# Tuning a minibinder against Regulator of ribonuclease activity B

A phenylalanine on one of the target's helices is the landmark of this site, which mixes hydrophobic side chains with many acidic ones. The target is Regulator of ribonuclease activity B from Gammaproteobacteria, and the binder is a helical miniprotein of 64 residues.

Target sequence: MIDEELQQWFSHTEMLIAELLEDGTNDEVYHTIEHHFASSDFDLLEKAAIAAFKLGLEIEEPEEAELENGDKVFAFDIATEQMLDVNLIKKETQAMFELAKQCGVDYDGWGTYFEE

Starting binder: SIETAARYVAMRMEGRLRKEPDLERRRALVEQFVEDFFAEFPRTPATEAAAAVELERLLRYLRR

This is the structural model for those sequences.
């Protein structure tokens, strides 16, 4: 059964790819896709990052931010190399969303850089 | 990289070290880093080197 939140990320993926193509990115090359993860509990964030590392995924160093109310949020990215193809990136998004759910952290979507 | 993985485990201990005023409890937290890291990763030259870098950083909490 597909989660409603996951379906929203699928829609966002379609919109982001369309926007990147409209802006003229080169869709014939691989893009570095950065999947964003966040948690207010660093122990859970570490669990997610270590799990991803053991799966062979490229994890980046964690970051800390402070919310308006003074609470701390910790975040990290998983970087992948992927063609800017809707179906391929949806499969990645689903895998990353499921990893976040299993580890008890938030999936915050993905981003990438313009390619020439 | 294993260096990045070691950073995560060390940052967990560092957060606890910053809140711990008792020297003997700080020492236990530094030792816990070593135990936790090598419970997750086998001892190899690479994992030992990554752990050593992070351990050097954590040991500073025992000098201050």
């Amino acid at each position: 059964m597909i989660d409603e939140e996951l379906q929203q990320w699928f829609s966002h993926t379609e919109m982001l790819i369309a926007e990147l193509l409209e802006d003229g990115t080169n869709d014939e090359v691989y893009h570095t896709i950065e999947h964003h993860f966040a948690s207010s509990d660093f122990d859970l964030l570490e669990k997610a990052a270590i799990a991803a590392f053991k799966l062979g995924l490229e994890i980046e160093e964690p970051e800390e931010a402070e919310l308006e109310n003074g609470d701390k949020v910790f975040a990290f990215d998983i970087a992948t190399e992927q063609m800017l193809d809707v179906n391929l990136i949806k499969k990645e998004t689903q895998a990353m969303f499921e990893l976040a759910k299993q580890c008890g952290v938030d999936y915050d979507g993905w981003g990438t850089y313009f390619e020439e | 990289s294993i260096e990045t993985a070691a950073r995560y485990v060390a940052m967990r201990m560092e957060g606890r070290l910053r809140k711990e005023p008792d020297l003997e409890r700080r020492r236990a937290l530094v030792e816990q880093f070593v135990e936790d890291f090598f419970a997750e990763f086998p001892r190899t030259p690479a994992t030992e080197a990554a752990a050593a870098v992070e351990l050097e950083r954590l040991l500073r909490y025992l000098r201050r």

Every structure here is predicted, and every effect comes from comparing modelled interfaces, so nothing is measured.

At the start, the binder's first helix makes most of the contacts, joined by its E40 and F41. Each variant is compared with the parent, meaning the best design so far. All changes are in the binder.

## F41→L

With F41→L, computed binding goes down sharply. In the parent, this residue sits in the loop after helix 2 and rests against target I50, F53 and K54. The leucine variant has no reliable predicted placement, so its contacts cannot be read. Leucine is still hydrophobic, which suggests that the ring's size or flat shape matters. F41 stays.

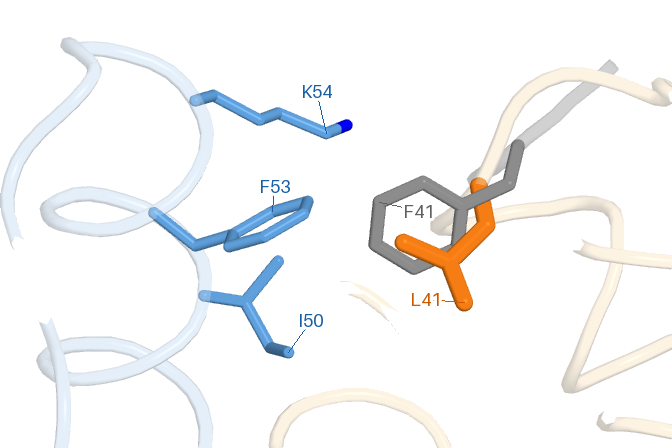
F41→L overlaid on the parent's pose, with the old side chain in gray, the new one in orange and target I50, F53 and K54 in blue. Each close-up shows one of several predicted models, with close polar atoms joined by dashes; a bond that most other predictions lack is treated as absent in the text.

## E40→D

Predicted affinity holds about steady with E40→D, in helix 2. The glutamate forms a salt bridge and a backbone hydrogen bond with target K54. Aspartate loses the hydrogen bond but keeps the salt bridge and lies against the lysine, while binder R12 gains contact with target D43. Either acid seems able to serve, and the parent is retained.

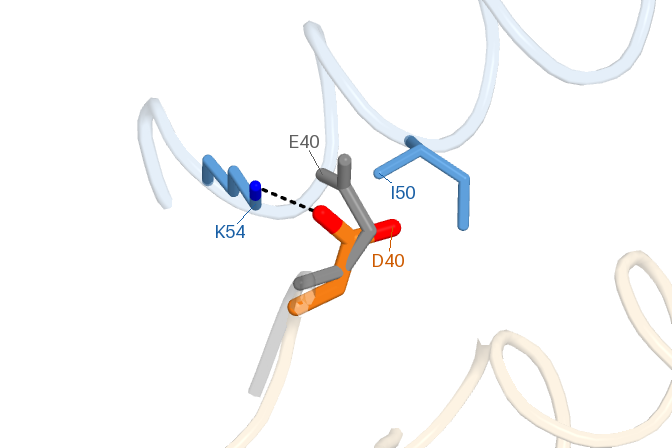
E40→D beside target I50 and K54.

## I2→V

I2→V has an essentially neutral predicted effect. Near the start of helix 1, isoleucine leans on target F53, whereas valine, one carbon smaller, only grazes it. That much contact is apparently dispensable, but the change brings no gain and is not kept.

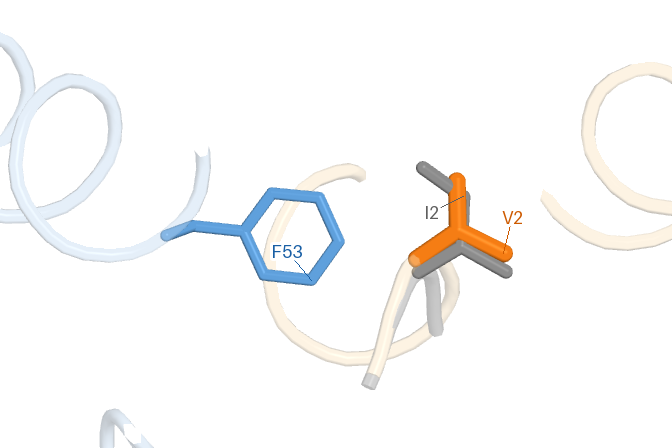
I2→V next to target F53.

## I2→L + E40→K

The I2→L + E40→K variant is expected to be a much weaker binder. The parent touches target F53 through I2 and pairs with target K54 through E40, but the variant cannot be placed with confidence. Putting a lysine opposite another lysine is a plausible cause, since it turns attraction into repulsion. The leucine may contribute too, as neither change is tested alone. Both are dropped.

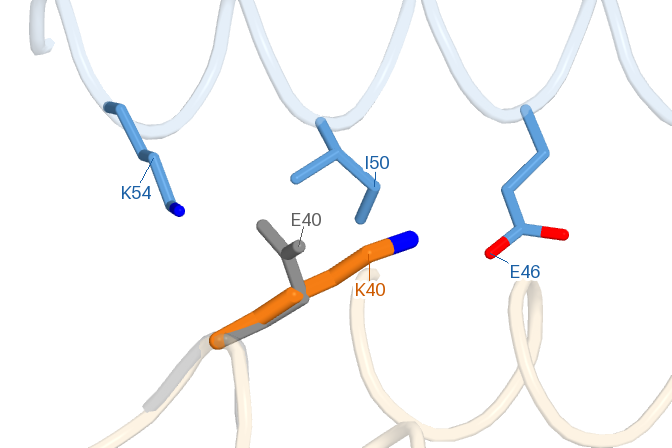
E40→K superimposed on the parent's pose, with target E46, I50 and K54.

## Y8→F

Predicted affinity rises sharply with Y8→F. On helix 1, the tyrosine contacts target E46, A49, I59, E61, P62 and F76, and hydrogen-bonds to the backbone of target E60. Phenylalanine gives up that bond and the E61 contact but reaches target F42 and L45. Binder M11 also picks up target F74.

The likely explanation is that, without its hydroxyl, the ring settles better into the largely hydrophobic pocket between the target's helix and strands. A hydrogen bond is not automatically worth the position it imposes on a side chain. This variant becomes the parent.

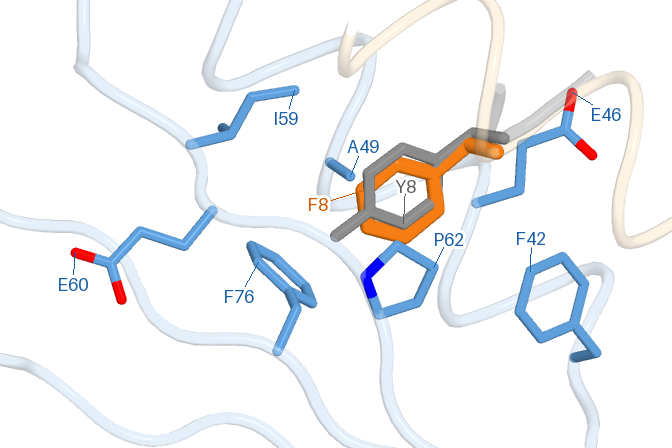
Y8→F among target F42, E46, A49, I59, E60, P62 and F76.

## T47→S

T47→S leaves computed binding about where it was. The position is in helix 3, and neither threonine nor serine makes lasting contact with the target, so removing a methyl group probably matters little to the interface. The parent keeps T47.

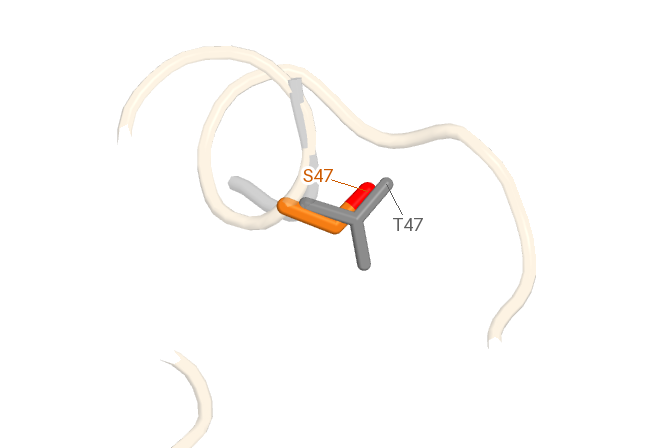
T47→S, with no target residue near enough to show.

## A5→I + V9→M

For A5→I + V9→M, both in helix 1, the predicted effect is negative. The parent's A5 only brushes target I50, F53 and I59, and its V9 brushes target E46. The larger residues make fuller contacts, I5 with target A49, I50 and F53, and M9 with target E46 and I50.

Elsewhere, however, binder F8 loses target I59, binder M11 loses target F74, and binder F41 loses target I50. The added bulk may displace more useful packing, though the two changes cannot be separated. Neither is carried forward.

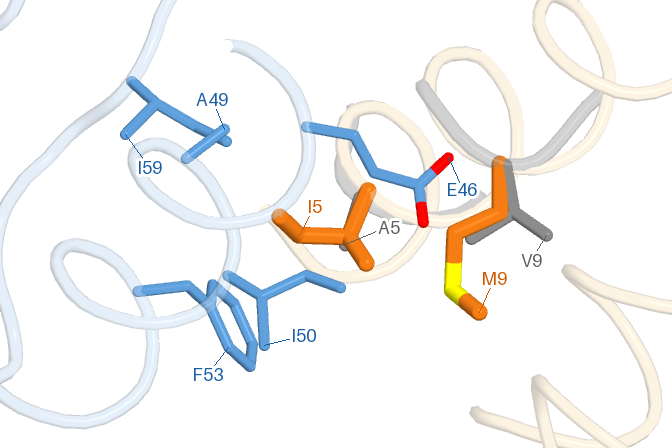
A5→I + V9→M facing target E46, A49, I50, F53 and I59.

## A5→Y

A5→Y is expected to reduce affinity greatly. Alanine sits just within reach of target I50, F53 and I59, and with tyrosine no dependable binding arrangement emerges. A large ring probably does not fit where helix 1 passes so close to the target. The change is discarded.

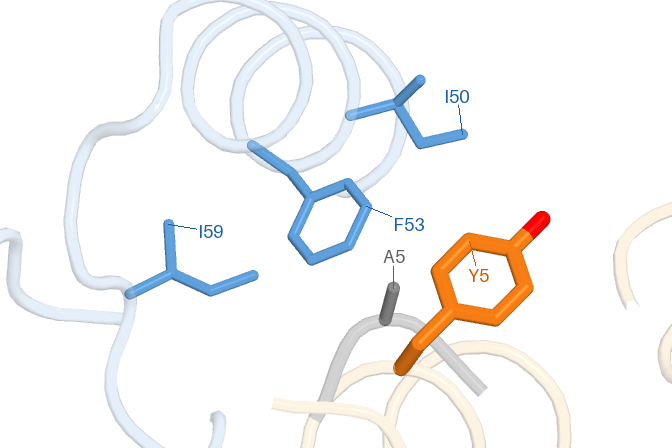
A5→Y near target I50, F53 and I59.

## R18→E + V53→E

Computed binding goes up with R18→E + V53→E. These binder positions lie in helices 1 and 3 respectively, and neither holds a consistent target contact before or after. The only contact difference is that binder F41 loses target I50, so the contacts do not explain the gain. Both changes enter the parent, with neither credited individually.

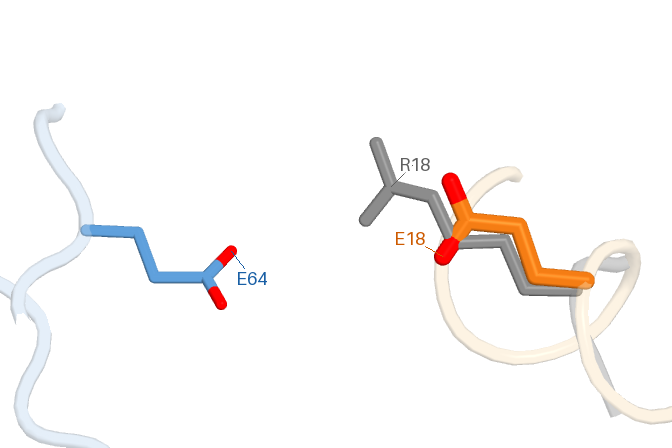
R18→E with target E64.

## I2→K

Predicted affinity falls steeply with I2→K. Isoleucine gives target F53 a nonpolar partner, while the lysine variant yields no trustworthy complex. Since valine was tolerated, the trouble is more likely lysine's charge or length than a small loss of packing. An acidic target evidently need not welcome positive charge everywhere. I2 remains.

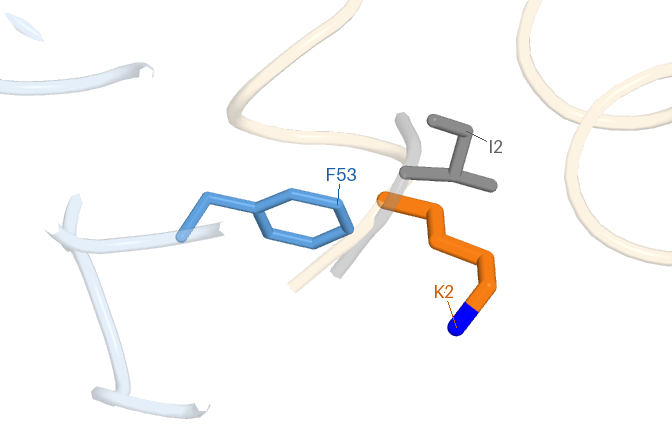
I2→K beside target F53.

## F41→D

F41→D has a strongly negative predicted effect. In this parent the loop phenylalanine lies against target F53 and K54, and with aspartate the binder's position becomes uncertain. An acid might seem a good partner for that lysine, but it apparently cannot replace a broad nonpolar surface. The parent stands.

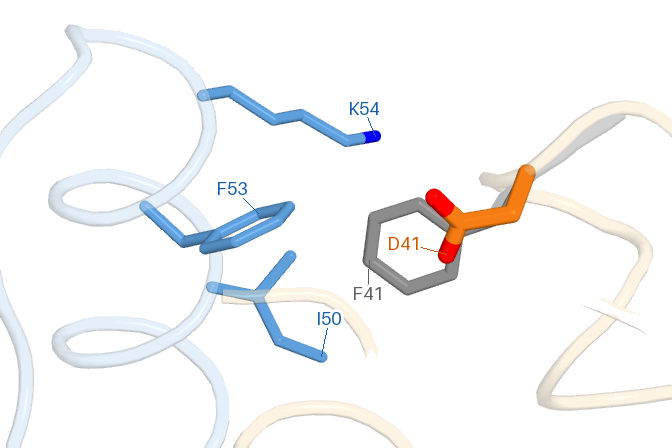
F41→D laid over the parent's pose, with target I50, F53 and K54.

## V9→Y

The V9→Y variant is expected to be a weaker binder. Valine skims target E46 and I50, whereas tyrosine presses on I50. Binder F41 regains target I50 but loses target K54, and binder E40 trades its backbone hydrogen bond to that lysine for packing against it. As in the variant containing M9, a larger residue seems to add contact at its neighbors' expense. V9 is kept.

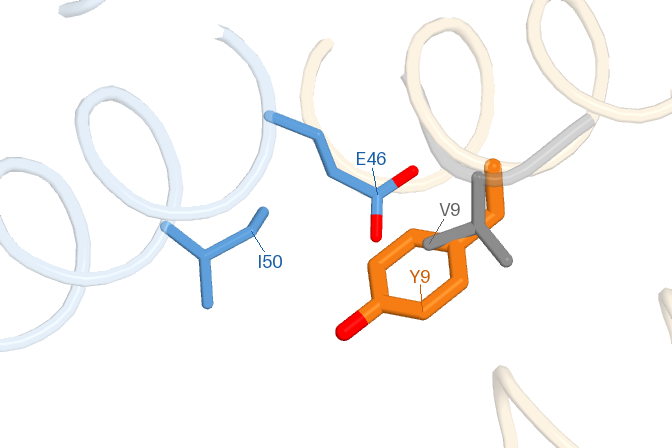
V9→Y alongside target E46 and I50.

## F8→I

Computed binding goes down a long way with F8→I. Phenylalanine spans target F42, L45, E46, A49, I59, P62 and F76, of which isoleucine retains only E46 and P62. Binder T4 also loses target E61, and binder M11 loses target F74.

The short, branched side chain probably leaves the pocket underfilled. A new salt bridge from binder R7 to target E61, and renewed contact between binder F41 and target I50, do not make up the difference. The change is rejected.

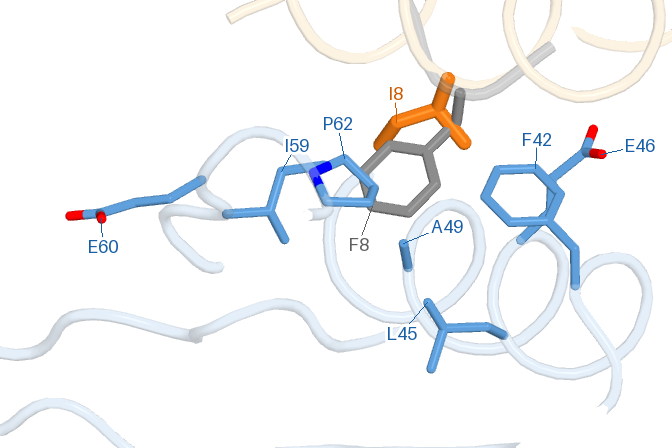
F8→I among target F42, L45, E46, A49, I59, E60 and P62.

## E40→F

E40→F is expected to reduce affinity by a large margin. The backbone hydrogen bond to target K54 survives and binder F41 regains target I50, but the salt bridge is gone. Aspartate did the reverse in an earlier parent, keeping the bridge and losing the hydrogen bond at no clear cost. Together they point to negative charge as the important feature here. E40 stays.

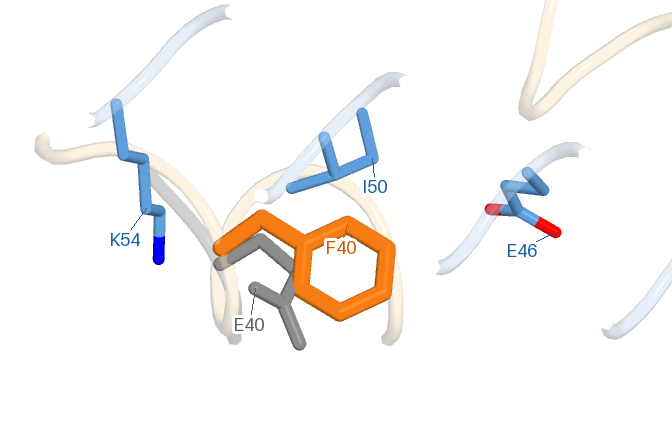
E40→F near target E46, I50 and K54.

## F41→R

With F41→R, predicted affinity falls heavily. The parent's ring meets target F53 and K54, but the arginine variant has no convincing docked arrangement. Arginine can stack on aromatic rings, yet it is flexible and would bring positive charge close to the target lysine, which may make it a poor substitute. It is not adopted.

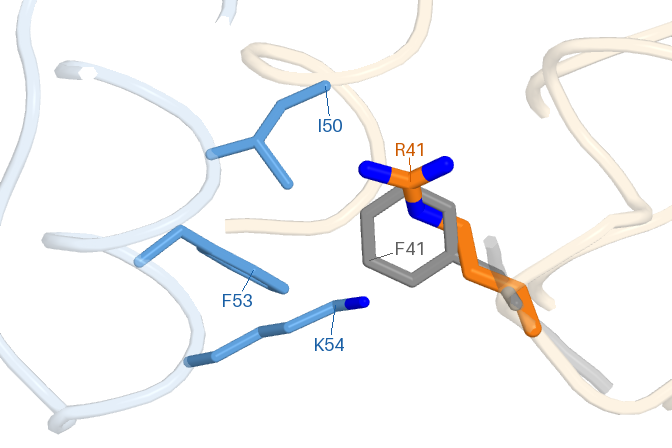
F41→R placed on the parent's pose, with target I50, F53 and K54.

## A5→P

A5→P is expected to enhance affinity. In this parent, alanine makes only glancing contact with target I59. Proline sits against both F53 and I59 of the target, and binder E40 and F41 each gain contact with target I50.

Proline often disrupts helices, but it is more easily accommodated near their N-terminal ends, as here. Its compact ring plausibly fills a small gap without the crowding suspected for tyrosine and for the variant containing I5. P5 joins the parent.

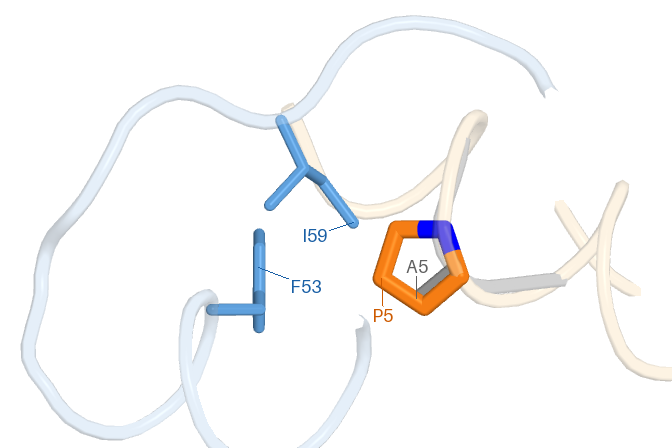
A5→P next to target F53 and I59.

## F8→Y + R16→K

The predicted effect of F8→Y + R16→K is negative. Tyrosine recovers its hydrogen bond to the backbone of target E60 and its contact with target E61, while losing target F42 and L45. Further along helix 1, the salt bridge from R16 to target D43 disappears, and lysine finds no steady partner. Binder R7 also loses target P62, and binder E40 loses target I50.

The earlier Y8→F result makes the hydroxyl a suspect, but the lost salt bridge may matter as well. Both changes are left behind.

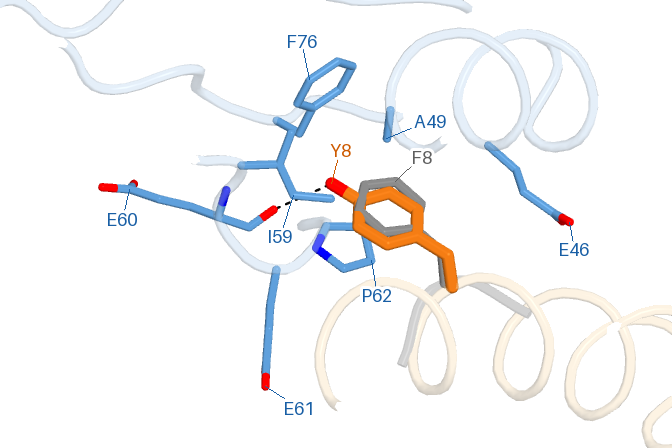
F8→Y among target E46, A49, I59, E60, E61, P62 and F76.

## F41→K

The F41→K variant is expected to be a far weaker binder. Phenylalanine covers target I50, F53 and K54, whereas with lysine the complex is too uncertain to interpret. Repulsion from target K54 could contribute, but neutral and acidic replacements fared badly too, so loss of the ring is the simpler inference. F41 is retained.

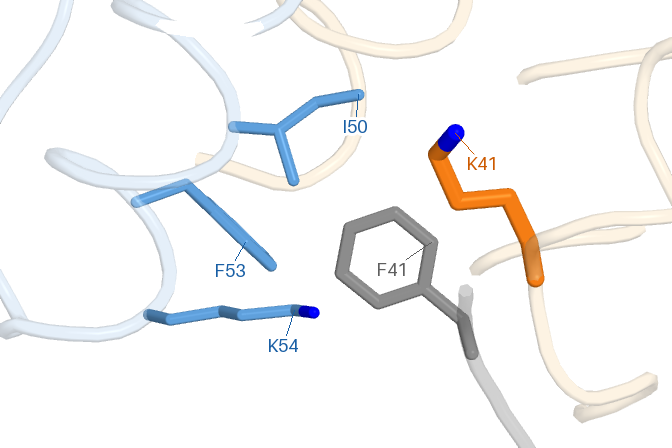
F41→K overlaid on the parent's pose, with target I50, F53 and K54.

## F8→M

F8→M sends computed binding sharply down. Methionine still reaches target F42, L45, E46, A49 and P62, but misses I59 and F76. Binder T4 and R7 lose their packing against target E61, as does binder R12 against target E46.

New polar contacts appear, a hydrogen bond from binder T4 to the backbone of target I59 and a salt bridge from binder R12 to target D43, without rescuing the variant. A flexible chain seems unable to fill this pocket as a flat ring does, and F8 stays.

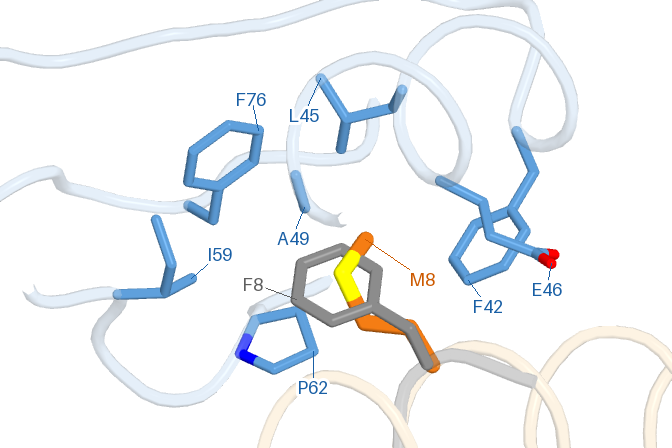
F8→M among target F42, L45, E46, A49, I59, P62 and F76.

## The resulting design

The best design carries A5→P + Y8→F + R18→E + V53→E. Its interface is modelled with confidence, and it is expected to be a much stronger binder than the starting design.

Final binder: SIETPARFVAMRMEGRLEKEPDLERRRALVEQFVEDFFAEFPRTPATEAAAAEELERLLRYLRR

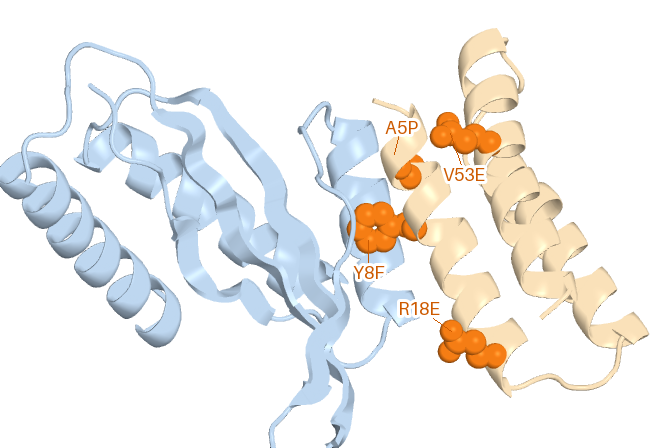
The whole final complex, with the target in pale blue, the binder in pale orange and side chains that differ from the start as orange spheres.

## What this target wants

The predictions favor phenylalanine at two binder positions. F8 fills the pocket lined by target F42, L45, A49, I59, P62 and F76, where tyrosine, isoleucine and methionine all do much worse. F41 covers target I50, F53 and K54, and none of leucine, aspartate, arginine or lysine replaces it. Beside it, position 40 favors an acid, either glutamate or aspartate, to pair with target K54.

Near target F53, the preference is for modest nonpolar residues, with isoleucine or valine at binder position 2 and proline at position 5. Binder T4, R7 and M11 add packing, while binder R12 and R16 form salt bridges with target E46 and D43 respectively, though none of these is tested alone. Glutamates at binder positions 18 and 53 are favored as a pair, for no evident structural reason.

The predictions argue against lysine at position 2, bulky residues at 5 and 9, removing the negative charge at 40, and giving up ring packing at 8 in exchange for extra polar contacts.